Mutating a nanobody against a Holliday junction resolvase

The target is a Holliday junction resolvase from Bacillaceae.

Target sequence: MIQLTIPGKPVPAVRMTQKSMYKNKYAQRYLLYKRKVGWIAKQHMKGKPIEGHVGVKLTHYIHGNRADIDNLFKGVTDALNKIVYKDDRQVKHMESRITPCKKEEQRTEIEIYELDSYGNIAN

Starting nanobody, numbered sequentially along the chain: QVQLQESGGGLVQAGGSLRLSCTTSGFTSSSKILSWFRQAPGEEREFVGAINFSGDIKDYADSVEGRFTISRDNAKNTFYLQMNSLKTEDTAVYYCARDRDDPQDGGSFFGLEVWGQGTQVTVSS

A model of the two together, with the target as the first chain:
Amino acid sequence: MIQLTIPGKPVPAVRMTQKSMYKNKYAQRYLLYKRKVGWIAKQHMKGKPIEGHVGVKLTHYIHGNRADIDNLFKGVTDALNKIVYKDDRQVKHMESRITPCKKEEQRTEIEIYELDSYGNIAN
Amino acid sequence: QVQLQESGGGLVQAGGSLRLSCTTSGFTSSSKILSWFRQAPGEEREFVGAINFSGDIKDYADSVEGRFTISRDNAKNTFYLQMNSLKTEDTAVYYCARDRDDPQDGGSFFGLEVWGQGTQVTVSS
């Protein structure tokens, strides 16, 4: 089981173009977040990506009510691609939730676990 | 060939301030995000903060928010980390790291691997 904590306000995925990187602040904010997630994951992994099936559980600690949960999930899972797993098709179980918190407690908790061929947690 | 060099580290008393610099050579104008990290002895490398090219979007780790400020001077190809109200737990080697030049490769994080050699910050009580 891999457990990561991404500090700071969770940021939903945004469609990006080369123009949006320079003109769209939402795209730039997502790019910074994606970098942070990937960097933390890369430093934690120390090795090769997982080759088998995985489950992914995300808990987004958010102050306020501004984020679409599917874009929050995509924002993290895209950032983990090619770092924790080689291909997001390896993700066979997904769980995502938003948990209210105080502003200073905002973060994303990430759990990634390997699955066997029956979809059960592998040891 | 892009190179990063941190400077400005040293010994400072708790409550004091210090300004770190990250100077680049071979840096192209297309790189858009700079990040600061730190690593204390025996600890994992910790994200400190990041800044976009225009300098108007910044992100900080909770442990430093309100005390540290990232800024940039694009004319000098230099990025700064202003550290105020320093605590002994801020003692670490501080690193800057930069984005790849291609924004589409930014979606694939793997290009965020250009690092400086680090600068030591020691905060005494």

Every structure and binding outcome here is a computed prediction, and nothing has been measured.

Step 1 mutates the binder at I33→N/D56→Y/G107→E, and the result scores below the starting design, which remains the baseline. In that design, I33 of CDR1 rests against target L31 and L32, D56 of CDR2 forms a salt bridge with target K25, and G107 of CDR3 grazes target K34 and D78. The variant cannot be placed reliably, so its contacts are unknown. Giving up a hydrophobic contact and a charge pair together is a plausible cost, but no single mutation can be blamed.

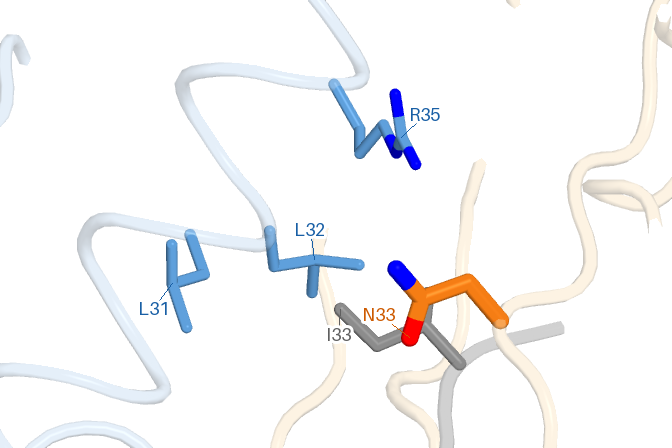
I33→N beside target L31, L32 and R35, with the old side chain in gray, the new one in orange and target residues in blue. Here and below, any dashes link polar atoms that lie close in one sampled model; only those that persist from model to model count as bonds in the text.

Step 2 makes F53→W/K58→T in CDR2, and computed binding goes up. Neither aromatic side chain at position 53 keeps a steady contact with the target. K58 has none either, and T58 only brushes target L32, so the contacts do not explain the gain. Both mutations enter the baseline.

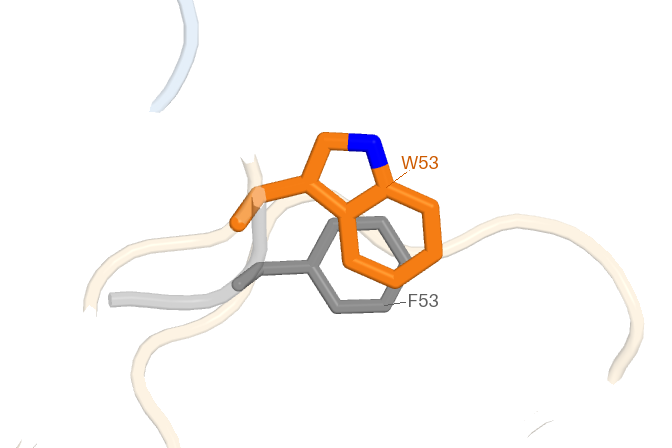
F53→W, with no target residue near enough to be drawn.

Step 3, G106→Y/G107→D in CDR3, is predicted to bind more weakly. G106 lightly touches target M21 and L31, whereas the tyrosine lies against target M16. In the current baseline, G107 hydrogen-bonds through its backbone to target R35, and the aspartate trades this for a salt bridge with target K34. New contacts need not be an improvement: glycine, with no side chain, may allow a close backbone approach that is worth more. Neither mutation is kept.

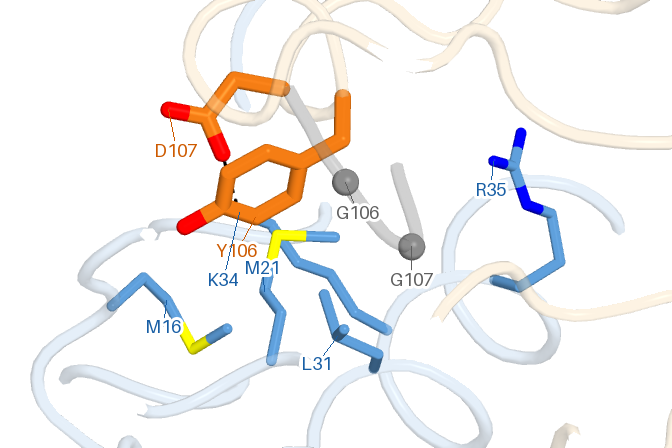
G106→Y/G107→D with target M16, M21, L31, K34 and R35.

With T58→V/D102→L/F109→Y in step 4, the modelled interface deteriorates. F109 of CDR3 sits against target W39, K42 and I83, but the tyrosine leaves that patch and only grazes target R35. Its added hydroxyl may suit this largely nonpolar surface poorly. L102 gains a contact with target M21, while the neighboring binder residue P103 loses target Q18 and M21. Position 58 still just brushes target L32. The baseline stands.

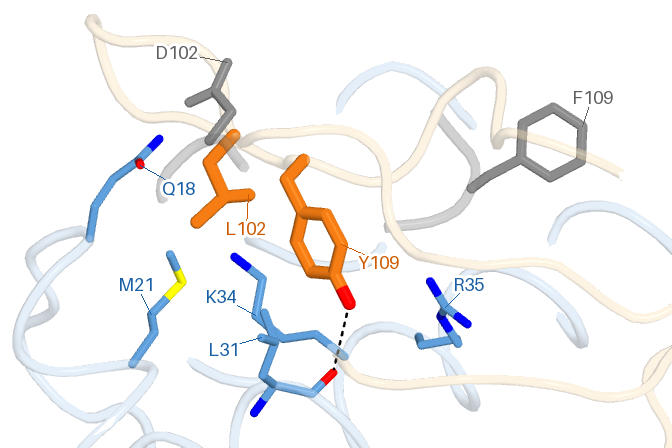
F109→Y/D102→L with target Q18, M21, L31, K34 and R35, the old binder laid onto the new pose.

Step 5 tries I33→L/Q104→Y and scores below the baseline. Leucine meets target L31 and L32 just as isoleucine does, position 104 in CDR3 has no steady contact before or after, and binder I57 even gains a contact with target L32. The contacts leave this decline unexplained, and both mutations are dropped.

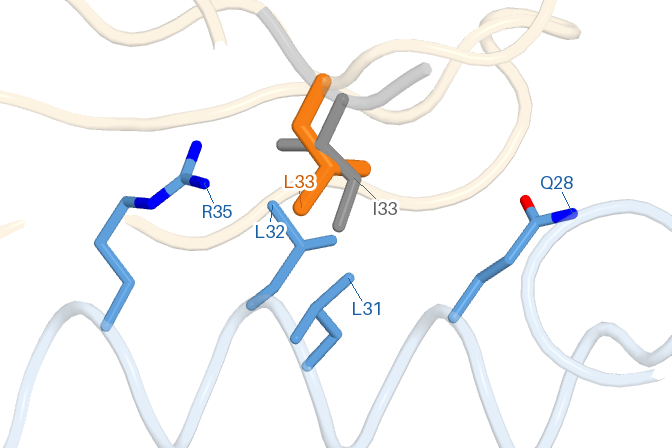
I33→L with target Q28, L31, L32 and R35.

Step 6 introduces D102→T/G106→P, and the design is predicted to bind more tightly. Where G106 only skims target M21 and L31, proline settles against both. Its ring supplies nonpolar surface and restricts the backbone, which may help position CDR3. Binder D105 also gains a salt bridge with target K34, although binder P103 loses its packing against target Q18 and M21. Position 102 has no steady contact in either form, but an indirect contribution cannot be excluded. The pair is carried forward.

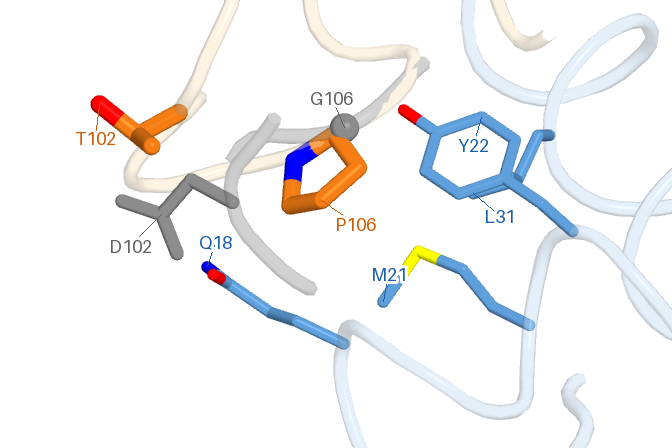
G106→P/D102→T with target Q18, M21, Y22 and L31.

In step 7, D101→F/P103→L sends computed binding sharply down. Neither CDR3 position does much directly in the baseline: D101 has no stable partner on the target, and P103 only grazes target Q18. Yet the variant has no trustworthy pose. These residues may support the shape of the loop, though the contacts cannot show it. The baseline is unchanged.

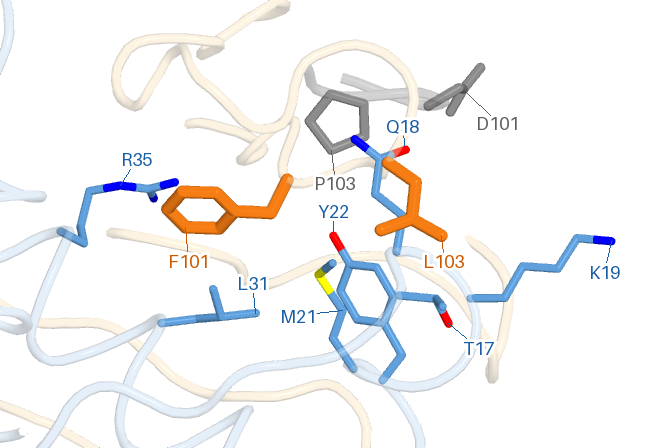
P103→L/D101→F with target T17, Q18, K19, M21, Y22, L31 and R35, the variant laid onto the earlier design's pose.

Step 8 combines T58→I/D99→I/S108→I and scores far below the baseline. D99 of CDR3 forms a salt bridge with target R35, which isoleucine cannot do. The other positions are marginal, with T58 brushing target R29 and L32, and S108 brushing target K34 and R35. The lost charge pair is a reasonable suspect, but the variant's placement is too uncertain to inspect, and all three mutations are discarded.

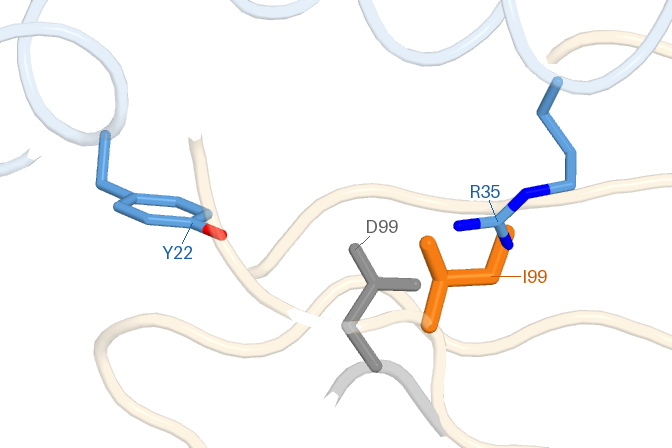
D99→I with target Y22 and R35, the variant laid onto the earlier design's pose.

Step 9 brings A50→V/D99→E/F109→V, and the modelled interface improves greatly. V50 of CDR2 keeps alanine's contact with target L32 while offering more hydrophobic surface. E99 preserves the salt bridge with target R35 on a longer side chain. V109 holds target W39, K42 and I83, as phenylalanine does, and also reaches target G38.

Elsewhere, binder I33 now meets target R35, binder I57 meets target L32, and framework R45 gains a backbone hydrogen bond to target W39. Binder F47 loses its contact with target R35, and binder D59 its contact with target L32. The changes in size may let the binder sit more snugly along the target helix while preserving the chemistry at each site. The credit belongs to the set, which becomes part of the baseline.

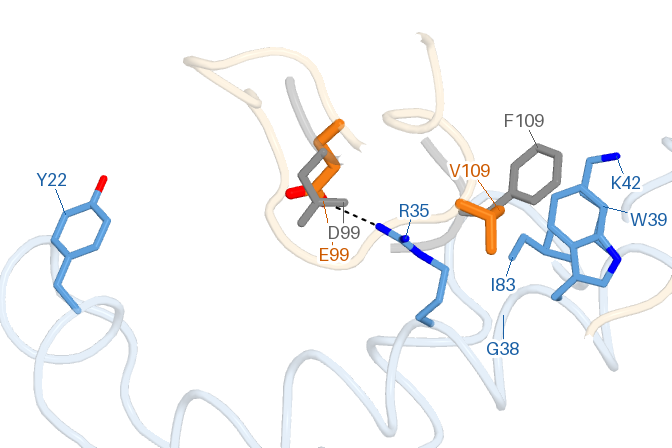
F109→V/D99→E with target Y22, R35, G38, W39, K42 and I83.

Step 10, V50→I/G107→E, is predicted to bind much worse. The larger I50 touches target R35 and K36 as well as L32, but the pose shifts. E107 loses glycine's backbone hydrogen bond to target R35 and finds no steady replacement. Also gone are the hydrogen bonds from binder S35 to target R35 and binder R45 to target W39, and the salt bridge from binder D105 to target K34. New packing of binder E99 against target R35 and binder V109 against target K82 apparently does not compensate. Extra bulk at either position could be responsible, and neither mutation is retained.

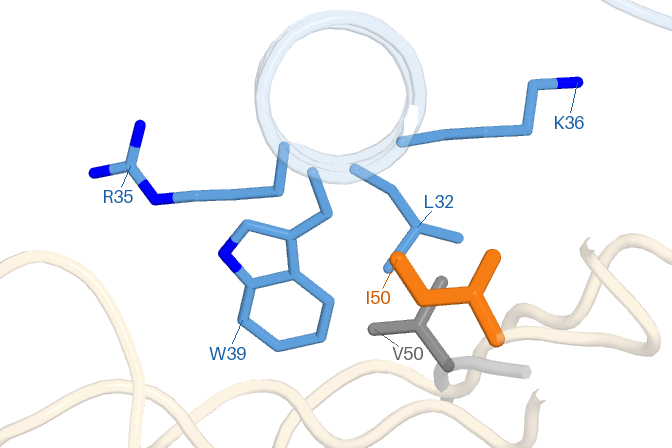
V50→I with target L32, R35, K36 and W39.

For I51→F/G107→E/L112→E in step 11, computed binding goes down steeply. L112 of CDR3 lies against target R35 and W39, and glutamate keeps neither contact, plausibly because a charged group is a poor substitute for leucine beside a tryptophan ring. The backbone hydrogen bond at position 107 moves from target R35 to K34, while position 51 still only grazes target L32. Binder R45 lets go of target W39, and binder D105 of target K34. Binder F110 now meets target W39 and K42, and binder E113 pairs with target R35, suggesting a rearranged CDR3. The baseline holds.

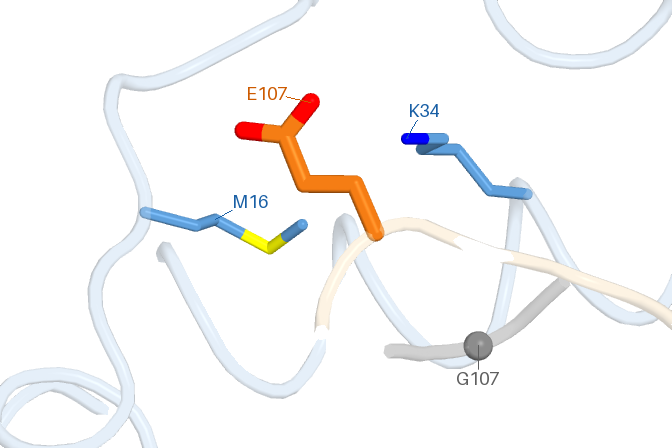
G107→E with target M16 and K34, the old binder laid onto the new pose.

Step 12 makes D105→P/L112→W, which scores far below the baseline. Proline removes the salt bridge with target K34. Tryptophan at 112 keeps target R35 but loses W39, so hydrophobic character alone seems insufficient there. Binder S35 and G107 lose their hydrogen bonds to target R35, and binder P106 parts from target L31. Although binder N52 gains target L32 and binder W53 gains target Y22, the variant is set aside.

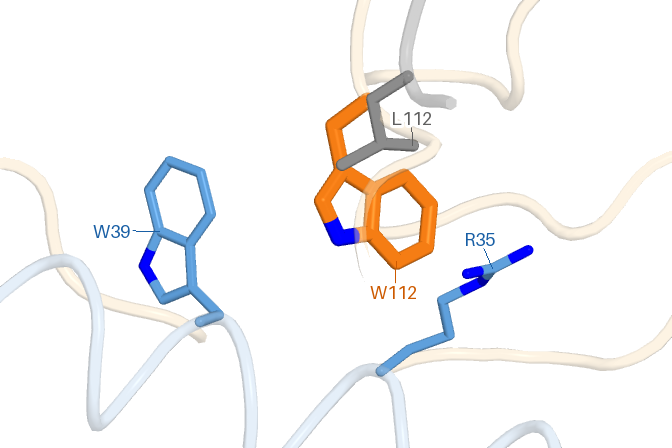
L112→W with target R35 and W39.

With S31→G/G107→D in step 13, the nanobody is predicted to bind far more weakly. S31 of CDR1 rests against target Y22, whereas glycine merely skims target M21 and Y22. D107 has no steady contact in place of the backbone bond to target R35. Much as in step 11, binder R45 and D105 lose target W39 and K34 respectively, binder F110 gains target G38 and W39, and binder E113 pairs with target R35. Both steps put an acid at 107, which suggests a common cause without isolating it. Nothing is carried forward.

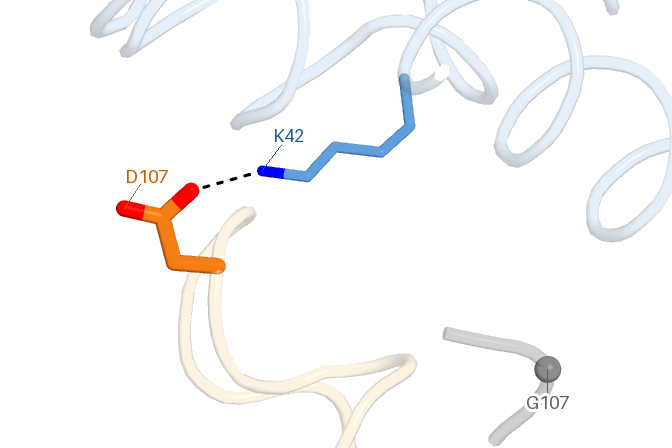
G107→D with target K42, the old binder laid onto the new pose.

Step 14 applies S35→Q/E99→W/L112→D, and the modelled interface deteriorates severely. All three original residues engage target R35. The hydrogen bond from S35 gives way to glancing contact with target R35 and W39, the salt bridge from E99 becomes simple packing, and D112 holds neither of leucine's partners. Binder I33 also loses target R35, and binder R45 loses target W39. Binder E113 again pairs with the arginine, but this seems a poor replacement for its former surroundings. The baseline stays.

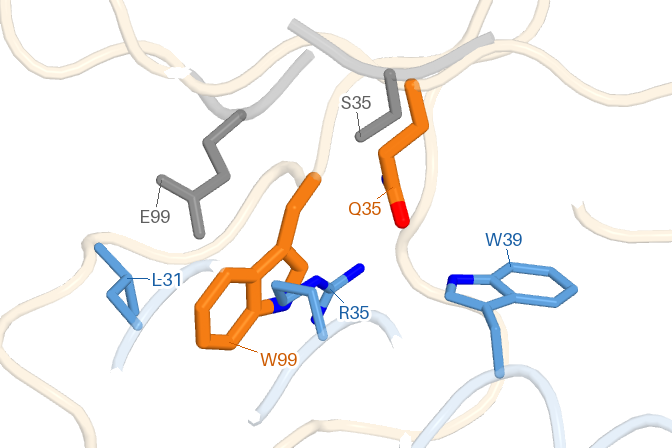
S35→Q/E99→W with target L31, R35 and W39.

Step 15, I57→L/D105→E/G107→E, scores far below the baseline. I57 of CDR2 spans target K25, R29 and L32, while leucine contacts target Q28 and R29. E105 keeps its charge but loses target K34, which pairs with binder E107 instead, and the backbone bond from position 107 to target R35 disappears. Binder F110 and E113 gain the same contacts as in step 13, while binder R45 loses target W39 and binder P106 loses target M21. It appears to matter which loop position supplies the acid for target K34. These mutations are dropped.

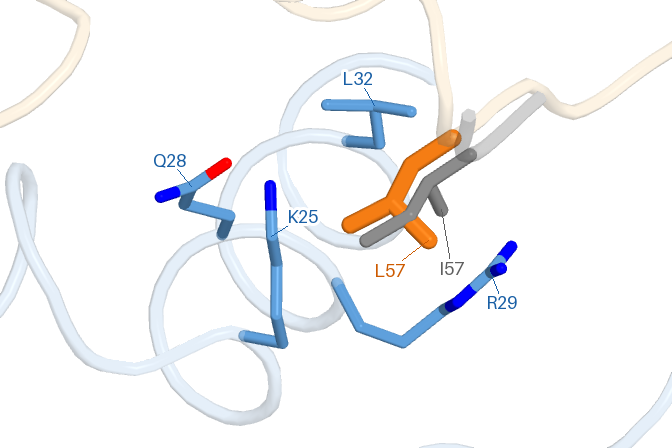
I57→L with target K25, Q28, R29 and L32.

The best design overall is the baseline from step 9, carrying A50→V/F53→W/K58→T/D99→E/D102→T/G106→P/F109→V. It is predicted to bind far better than the start, and its interface is modelled with confidence.

Final nanobody: QVQLQESGGGLVQAGGSLRLSCTTSGFTSSSKILSWFRQAPGEEREFVGVINWSGDITDYADSVEGRFTISRDNAKNTFYLQMNSLKTEDTAVYYCARERDTPQDPGSVFGLEVWGQGTQVTVSS

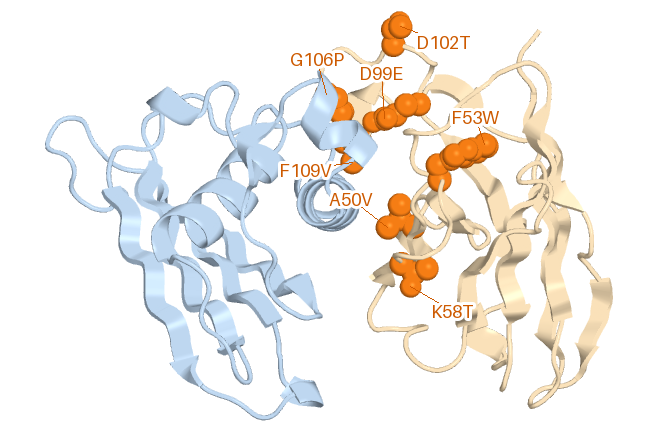
The whole final complex, with the target in pale blue, the binder in pale orange and the side chains that differ from the start as orange spheres.

The predictions favor a binder that covers the nonpolar parts of the target's helical face and places acids precisely beside its basic residues. Target L31 and L32 are covered by binder I33, V50 and I57, together with P106, which also reaches target M21. Target W39 is surrounded by framework F37, R45, F47 and W115 and by CDR3 V109 and L112, with binder F110 nearby on target K82 and I83. Aliphatic side chains of modest size appear to suit positions 50, 109 and 112.

For the charged sites, the favored design pairs binder D56 with target K25, binder D59 with target K36, and binder D105 with target K34. Target R35 receives an acid at binder position 99, a hydrogen bond from binder S35, and backbone hydrogen bonds from binder G107 and S108.

The predictions disfavor designs that replace binder G107 with an acid, remove the acid at 99, alter D105, or exchange L112 for an acid or tryptophan. Every step changes several residues, so these preferences are inferences, best supported where they recur, as at 107 and 112. Against this target, an added contact or salt bridge tends to accompany weaker predicted binding when it comes at the expense of the network around target K34, R35 and W39.